# A minibinder against enhancer of rudimentary homolog

The target was enhancer of rudimentary homolog from Cyanidiaceae, and the starting design was an 88-residue minibinder. All structures and binding outcomes here were computed, and none was measured.

Target sequence: MTHTVLLLQTGASKNTRTYFDYESTPEMVEGVCRLYEQGVRLAQPGQTHIEYDVADLYRFVDQLPDCGVLTYDTEARMYRPHNKQWLKEQCYRHLKAKAK

Starting binder sequence: MELIKQGKDLNAVLRKLKEDEEEALVVEEAVVYKNDDGSYLIEFRLLEDPNRTYTVTVPKPTPNGRLIAKLPYDDDDDDDYLVVVVKV

Predicted starting complex, target first:
Amino acid sequence: MTHTVLLLQTGASKNTRTYFDYESTPEMVEGVCRLYEQGVRLAQPGQTHIEYDVADLYRFVDQLPDCGVLTYDTEARMYRPHNKQWLKEQCYRHLKAKAK
Amino acid sequence: MELIKQGKDLNAVLRKLKEDEEEALVVEEAVVYKNDDGSYLIEFRLLEDPNRTYTVTVPKPTPNGRLIAKLPYDDDDDDDYLVVVVKV
Repeated sequence: MTHTVLLLQTGASKNTRTYFDYESTPEMVEGVCRLYEQGVRLAQPGQTHIEYDVADLYRFVDQLPDCGVLTYDTEARMYRPHNKQWLKEQCYRHLKAKAK
Repeated sequence: MELIKQGKDLNAVLRKLKEDEEEALVVEEAVVYKNDDGSYLIEFRLLEDPNRTYTVTVPKPTPNGRLIAKLPYDDDDDDDYLVVVVKV
């Protein structure tokens, strides 16, 4: 289990900076998926089933004014920062694993 | 006010938004107190700037038992900030 912090800015204002934390990186990616899905539901009320692929998630992440991830390294006892590209790679791996 | 933690368990990460850069910083003299109202006070210094004490109040831990806060890093640059994480 790798404690993971998702850092977001959802709009141009600093007031849109927020964070979520998760017990694992896979749970963090599921959280990103839920955030994307919530945005789709708000834009298209009444849609109960949402289908998307990794390209949709990449666009969602790319549109964020800021995002980053911290993962806890238990051996080093420190949080390691990761950028948007790393997050996209985790999203890809997660969706690929679910397709199996 | 009750001392909860002292020492090495506080992590600080500098985010430089304009540069799209992040850096883990070395924290010194970290302390965490629990206030009478149930909130937490975190105080620490960074090795790079030993004359500045950072403080922040966090209302409650996350469900995963962490205190997480964002602080200004440089009073003159709103695009740089610290993220601190403490396990409680």

The binder lay mainly across the target's strands. At one side, binder V13 and E22 rested on target P81, while binder R15 formed a salt bridge with target D66. In the middle, binder V83 covered target L7 and L70. At the other side, binder I68 lay against target V5, Y19 and D21, with a backbone hydrogen bond to Y19.

Each variant changed the incumbent, meaning the best design up to that point, and was compared with it.

## Binder strands 7 and 8

R66→E/V85→I likely made a much looser binder. On strand 7, R66 had touched target H3 and hydrogen-bonded to target Y79, which V85 on strand 8 also contacted. The variant could not be placed reliably on the target, so its contacts offered no explanation and neither change could be singled out. Both were dropped.

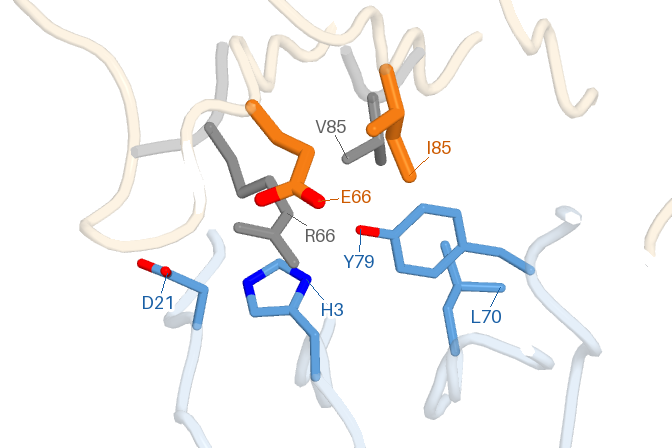
R66→E/V85→I near target H3, D21, L70 and Y79, with old side chains in gray, new ones in orange and target residues in blue. The close-ups each come from a single predicted structure, whose polar contacts are dashed; the text counts only contacts that most of the models share.

Y81→R was predicted to weaken binding. The strand 8 tyrosine had leaned on target R17. Arginine kept that contact and formed a salt bridge with target D66, but binder R15 lost its own bridge there, and binder N11 and V13 lost contacts with target Y79 and P81. Despite gains elsewhere, the new charge may have displaced more than it added. Y81 stayed.

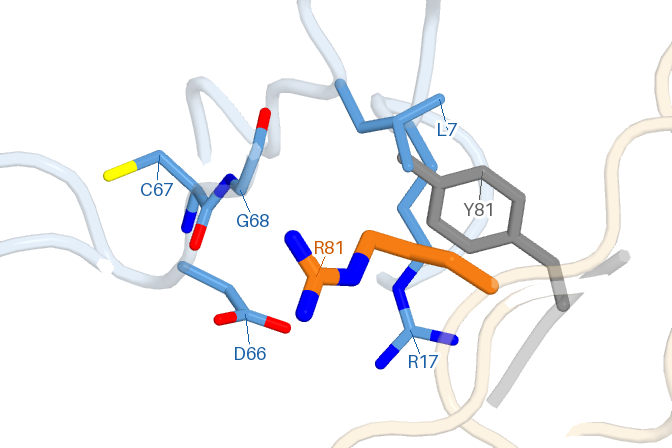
Y81→R near target L7, R17 and D66, with the old binder overlaid on the new pose.

## The surface from target D66 to P81

Predicted binding improved after A24→V. Alanine on strand 3 had only grazed target M78 and Y79, whereas valine settled against target M78 and P81. Its extra methyl groups probably filled space beside these nonpolar side chains. This variant became the incumbent.

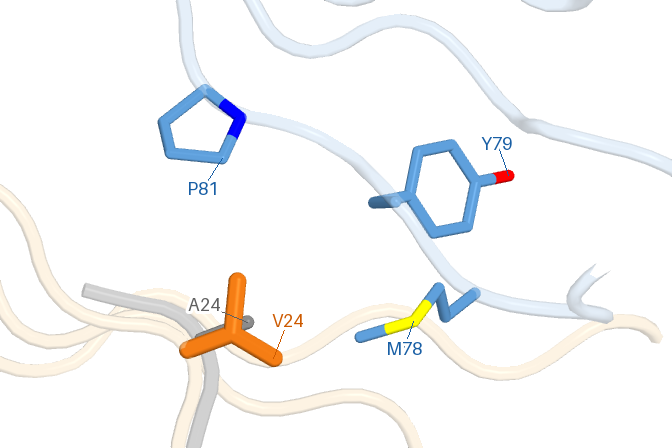
A24→V beside target M78, Y79 and P81.

L17→K/V24→S pushed modelled binding downward. Lysine in the loop touched target D66 as leucine had, without forming a salt bridge. Serine gave up valine's contacts with target M78 and P81 for a hydrogen bond to the target Y79 backbone. Lost nonpolar packing was a plausible cause, although the changes were not separated. Neither was kept.

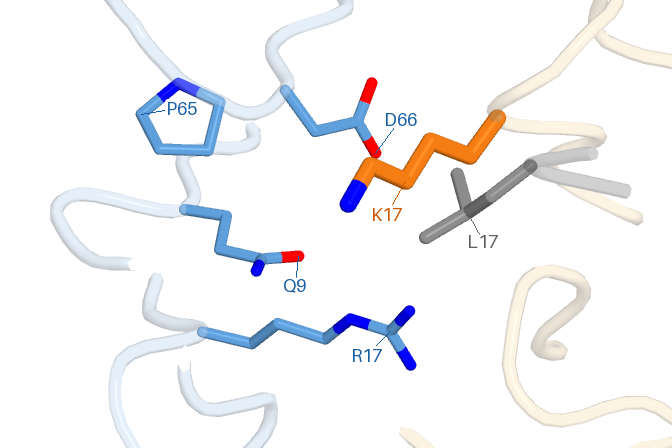
L17→K near target Q9, R17, P65 and D66.

With E22→F, expected binding diminished. Glutamate on strand 3 had contacted target P81, and phenylalanine reached target L7 and G68 as well. However, binder V13 left target L70, and binder R15 lost both target L7 and its bridge to D66, a residue that binder K16 now paired with. The rigid ring may have crowded its neighbours, and it was discarded.

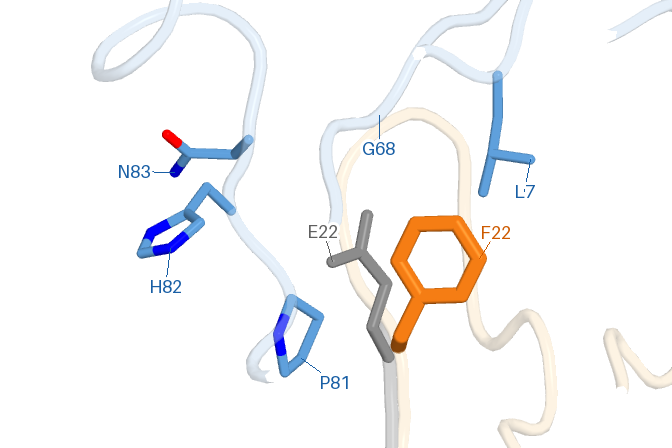
E22→F near target L7, G68, P81 and H82.

## Beside target H3

R66→Y likely made a tighter binder. In the incumbent, arginine's only steady partner was target H3, and the same held for tyrosine. The contacts therefore did not explain the gain, though a neutral aromatic ring may sit better against histidine. Y66 was carried forward.

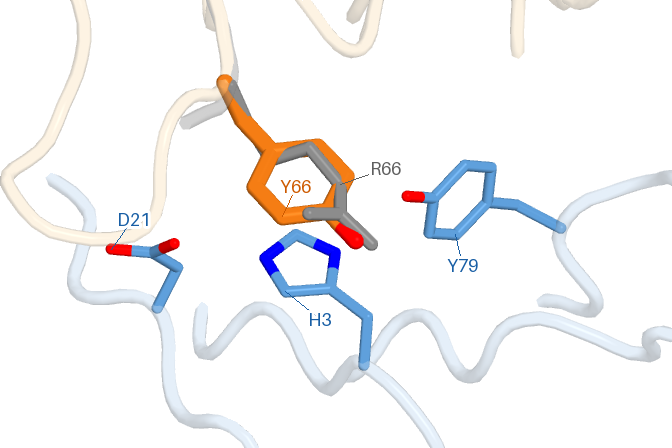
R66→Y near target H3, D21 and Y79.

Y66→L was predicted to weaken binding severely. Leucine contacted target Y79 in place of H3. The pose also shifted: binder I68 lost its backbone hydrogen bond to target Y19, and binder V13 and R15 came away from target L70 and L7. A nonpolar side chain alone seemed insufficient here, so tyrosine remained.

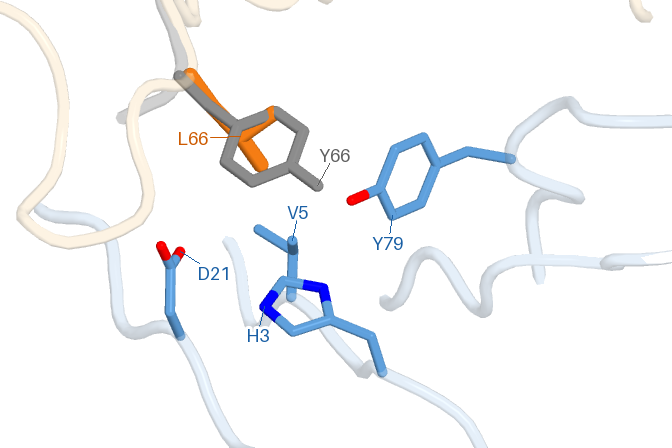
Y66→L near target H3, V5 and Y79, with the old binder overlaid on the new pose.

## The patch around target G68

Computed binding improved after E22→M/V86→Q. Methionine extended glutamate's contact with target P81 to G68, L70 and H82, although binder R15 and V83 gave up some contacts. Position 86 on strand 8 had no consistent target partner before or after. A flexible, uncharged chain at 22 plausibly suited this largely nonpolar patch, but its effect was not isolated. Both changes entered the incumbent.

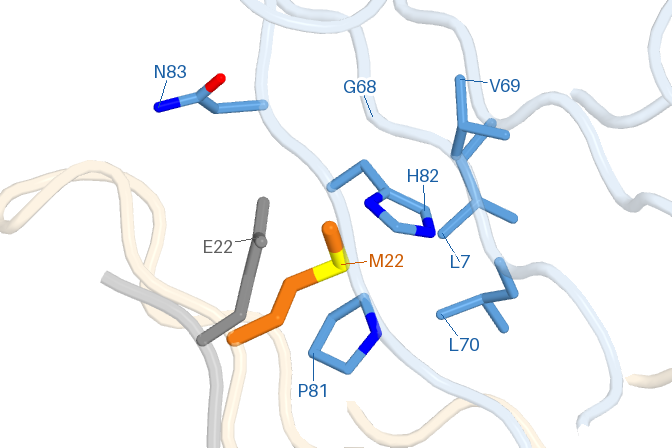
E22→M near target G68, L70, P81 and H82.

M22→I left predicted binding essentially where it was. Isoleucine retained target G68, L70 and P81 but not H82, suggesting that either aliphatic side chain could serve and that reaching the histidine was dispensable. M22 stayed.

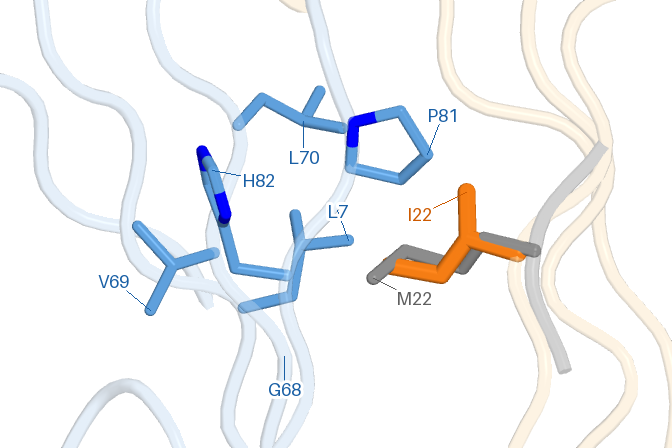
M22→I near target G68, L70, P81 and H82.

## Along target R17 to E23

With N64→H/K70→L, expected binding was enhanced. In the loop, asparagine's hydrogen bonds to target D21 gave way to histidine lying across target D21, Y22 and E23. On strand 7, lysine's hydrogen bond to the target T18 backbone gave way to leucine resting on target R17 and Y19. Broader packing may have helped, as may removing a positive charge near the target's arginine. The pair was adopted, with the credit undivided.

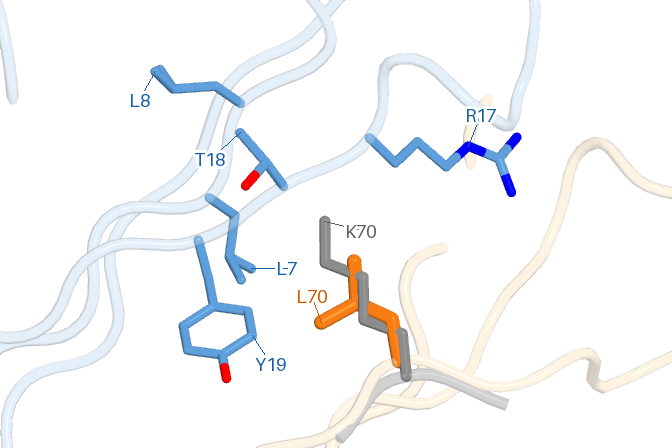
K70→L near target R17, T18 and Y19.

Y66→I/I68→V likely made a far looser binder. Isoleucine at 66 still touched target H3. The shorter valine at 68 kept only its packing on target Y19, losing target V5, D21 and the backbone hydrogen bond. That bond had also vanished with Y66→L alone, so either change could have unsettled strand 7. The incumbent stood.

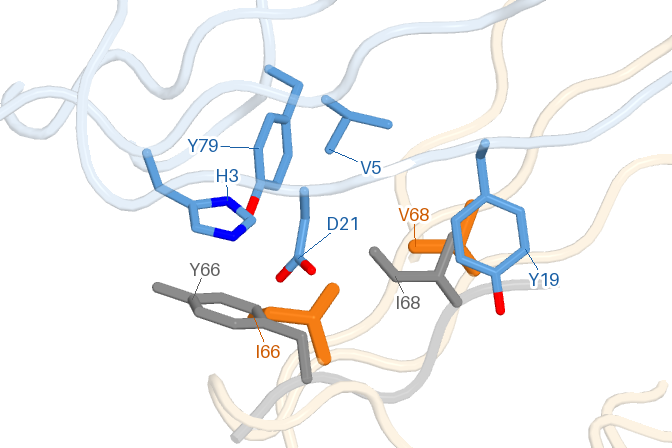
Y66→I/I68→V near target H3, V5, Y19 and D21.

## Loops and edges of the interface

D79→E had no appreciable effect on predicted binding. The loop aspartate had scarcely reached target R17, and the glutamate variant made a backbone hydrogen bond to it. That bond did not use the longer side chain and brought no evident benefit, so D79 was retained.

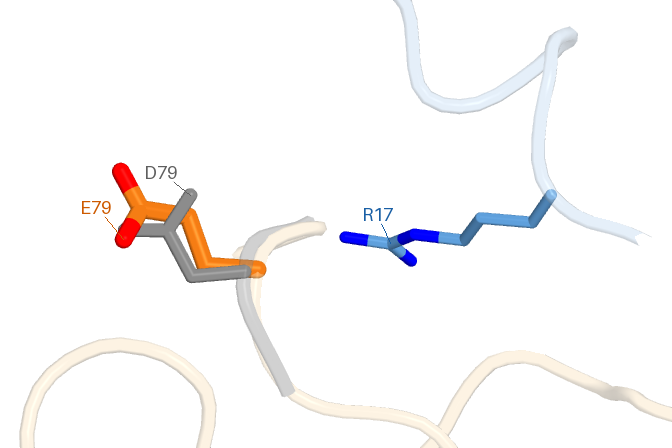
D79→E beside target R17.

Modelled binding was about the same after T62→R. The loop threonine had hydrogen-bonded to target D21, whereas arginine formed a salt bridge with it and touched target Y19. Meanwhile binder H64 lost target D21 and Y22, and binder I68 lost target V5. Gains and losses may have cancelled, and T62 stayed.

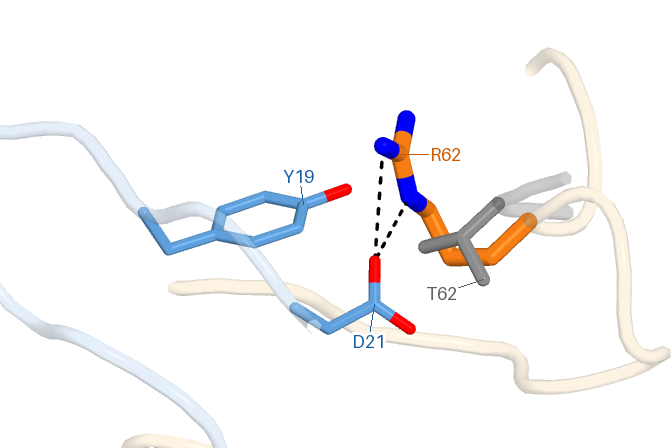
T62→R beside target Y19 and D21.

N11→H moved expected binding neither up nor down. Both side chains lay against target Y79 from strand 2, and the ring found no further partner. It was not adopted.

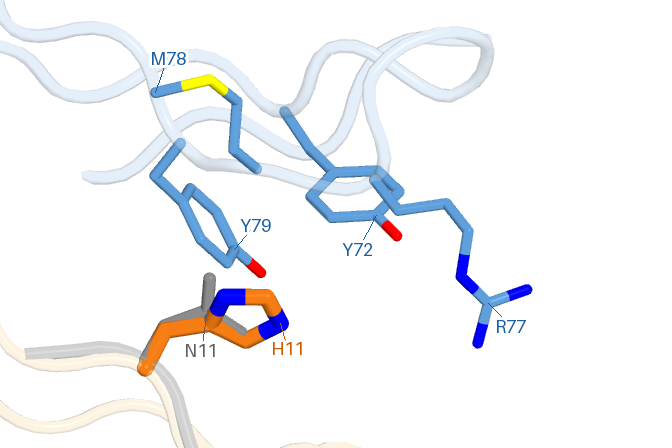
N11→H near target R77, M78 and Y79.

With L17→R, computed binding was preserved. Arginine kept leucine's contact with target D66, adding a salt bridge to it and a hydrogen bond to the target P65 backbone. It also came close to target R17, where repulsion may have offset those gains. Leucine remained.

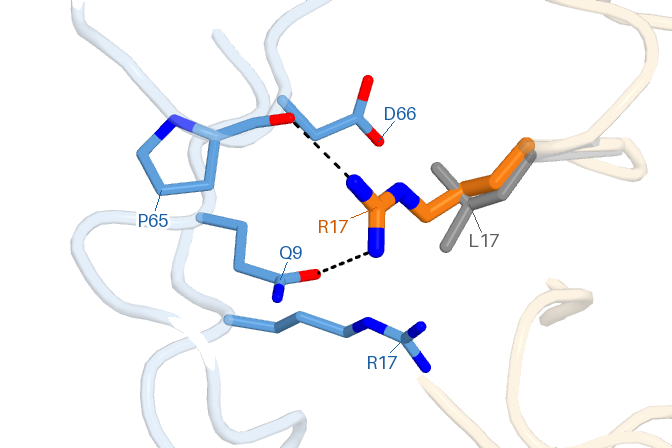
L17→R near target R17, P65 and D66.

L17→I likely made the binder neither tighter nor looser. Isoleucine rested on target D66 just as leucine had, and binder M22 regained contact with target L70. This loop position appeared tolerant of shape, and the incumbent was unchanged.

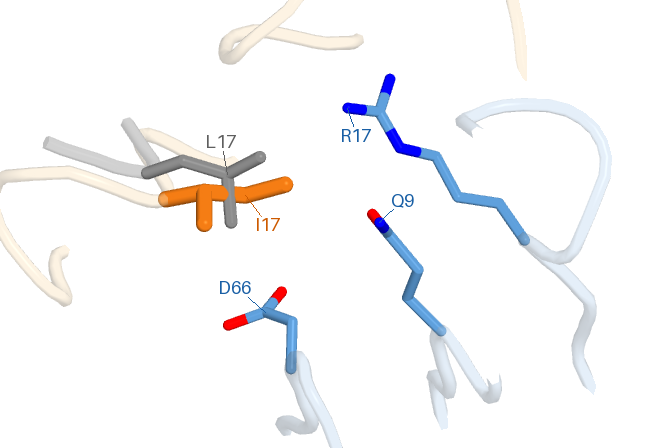
L17→I near target Q9, R17 and D66.

L70→I/D78→E was predicted to have little effect on binding. Isoleucine added target T18 to leucine's contacts with target R17 and Y19. Glutamate in the loop kept aspartate's contact with target K14 and backbone bond to target R17, and added a salt bridge to K14. Binder M22, however, lost target G68. Exposed salt bridges often yield little because water competes for the charges, which may have applied here. Neither change was kept.

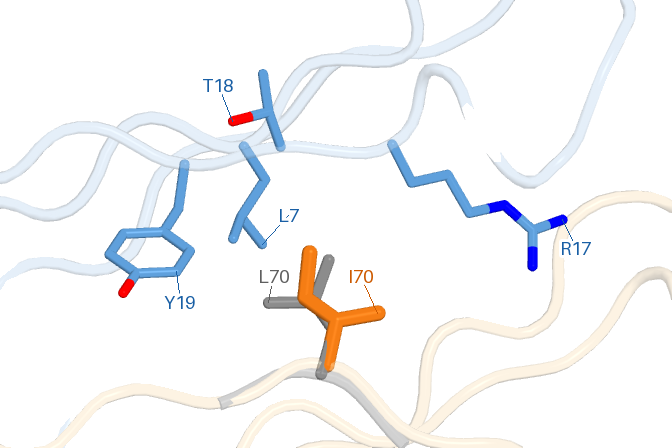
L70→I near target R17, T18 and Y19.

## Opposite target L70 and Y19

Predicted binding was reduced after V13→K/I68→M. On strand 2, lysine kept valine's contact with target L70 and reached target Y79, hydrogen-bonding to its backbone. Methionine held target V5 and Y19, including the backbone bond, but lost D21. Binder M22 and V24 also lost target H82 and M78. A charge beside nonpolar surface or a poorer fit at 68 could have been responsible, and both changes were dropped.

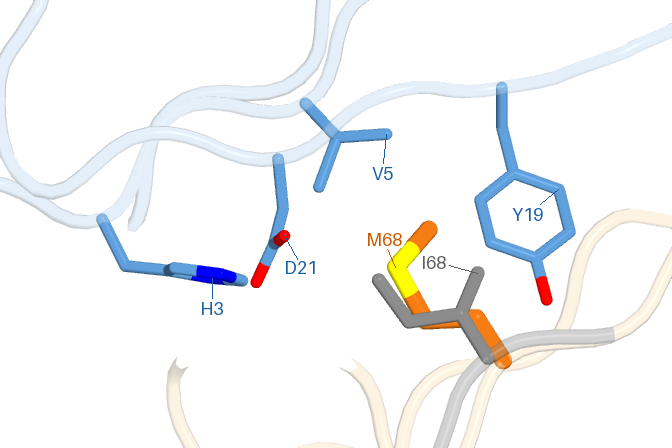
I68→M near target H3, V5, Y19 and D21.

## The resulting design

The best design carried E22→M/A24→V/N64→H/R66→Y/K70→L/V86→Q. It was predicted to bind far better than the start, with a confidently modelled interface.

Final binder sequence: MELIKQGKDLNAVLRKLKEDEMEVLVVEEAVVYKNDDGSYLIEFRLLEDPNRTYTVTVPKPTPHGYLIALLPYDDDDDDDYLVVVQKV

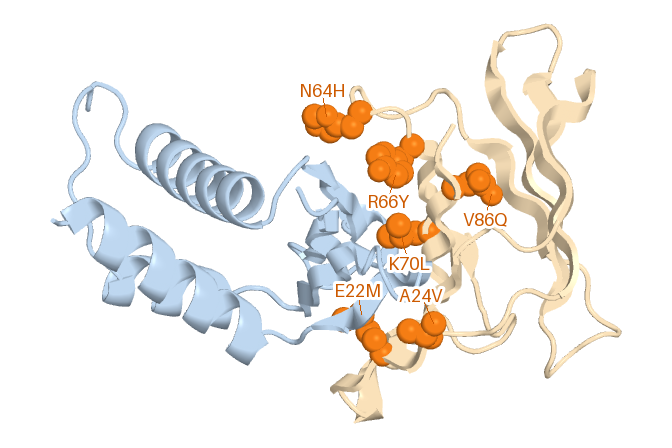
The whole final complex, with the target in pale blue, the binder in pale orange and side chains that differ from the start as orange spheres.

## What the target wants

The predictions favored aliphatic side chains on binder strand 3: valine at 24 against target M78 and P81, and methionine or isoleucine at 22 over target G68 and P81. Binder V13, V83 and V85 supplied further packing on target L7, L70 and Y79.

On strand 7 they favored tyrosine at 66 beside target H3, isoleucine at 68 with its backbone bond to target Y19 intact, and leucine or isoleucine at 70 against target R17 and Y19. Histidine at 64 was supported only together with the change at 70.

The predictions argued against phenylalanine at 22, leucine at 66 and arginine in place of binder Y81. Combinations that replaced binder V24, Y66 or I68 also fared worse. Extra salt bridges from the loops brought no predicted gain, so the better prospect was close nonpolar and aromatic packing that left neighbouring contacts in place.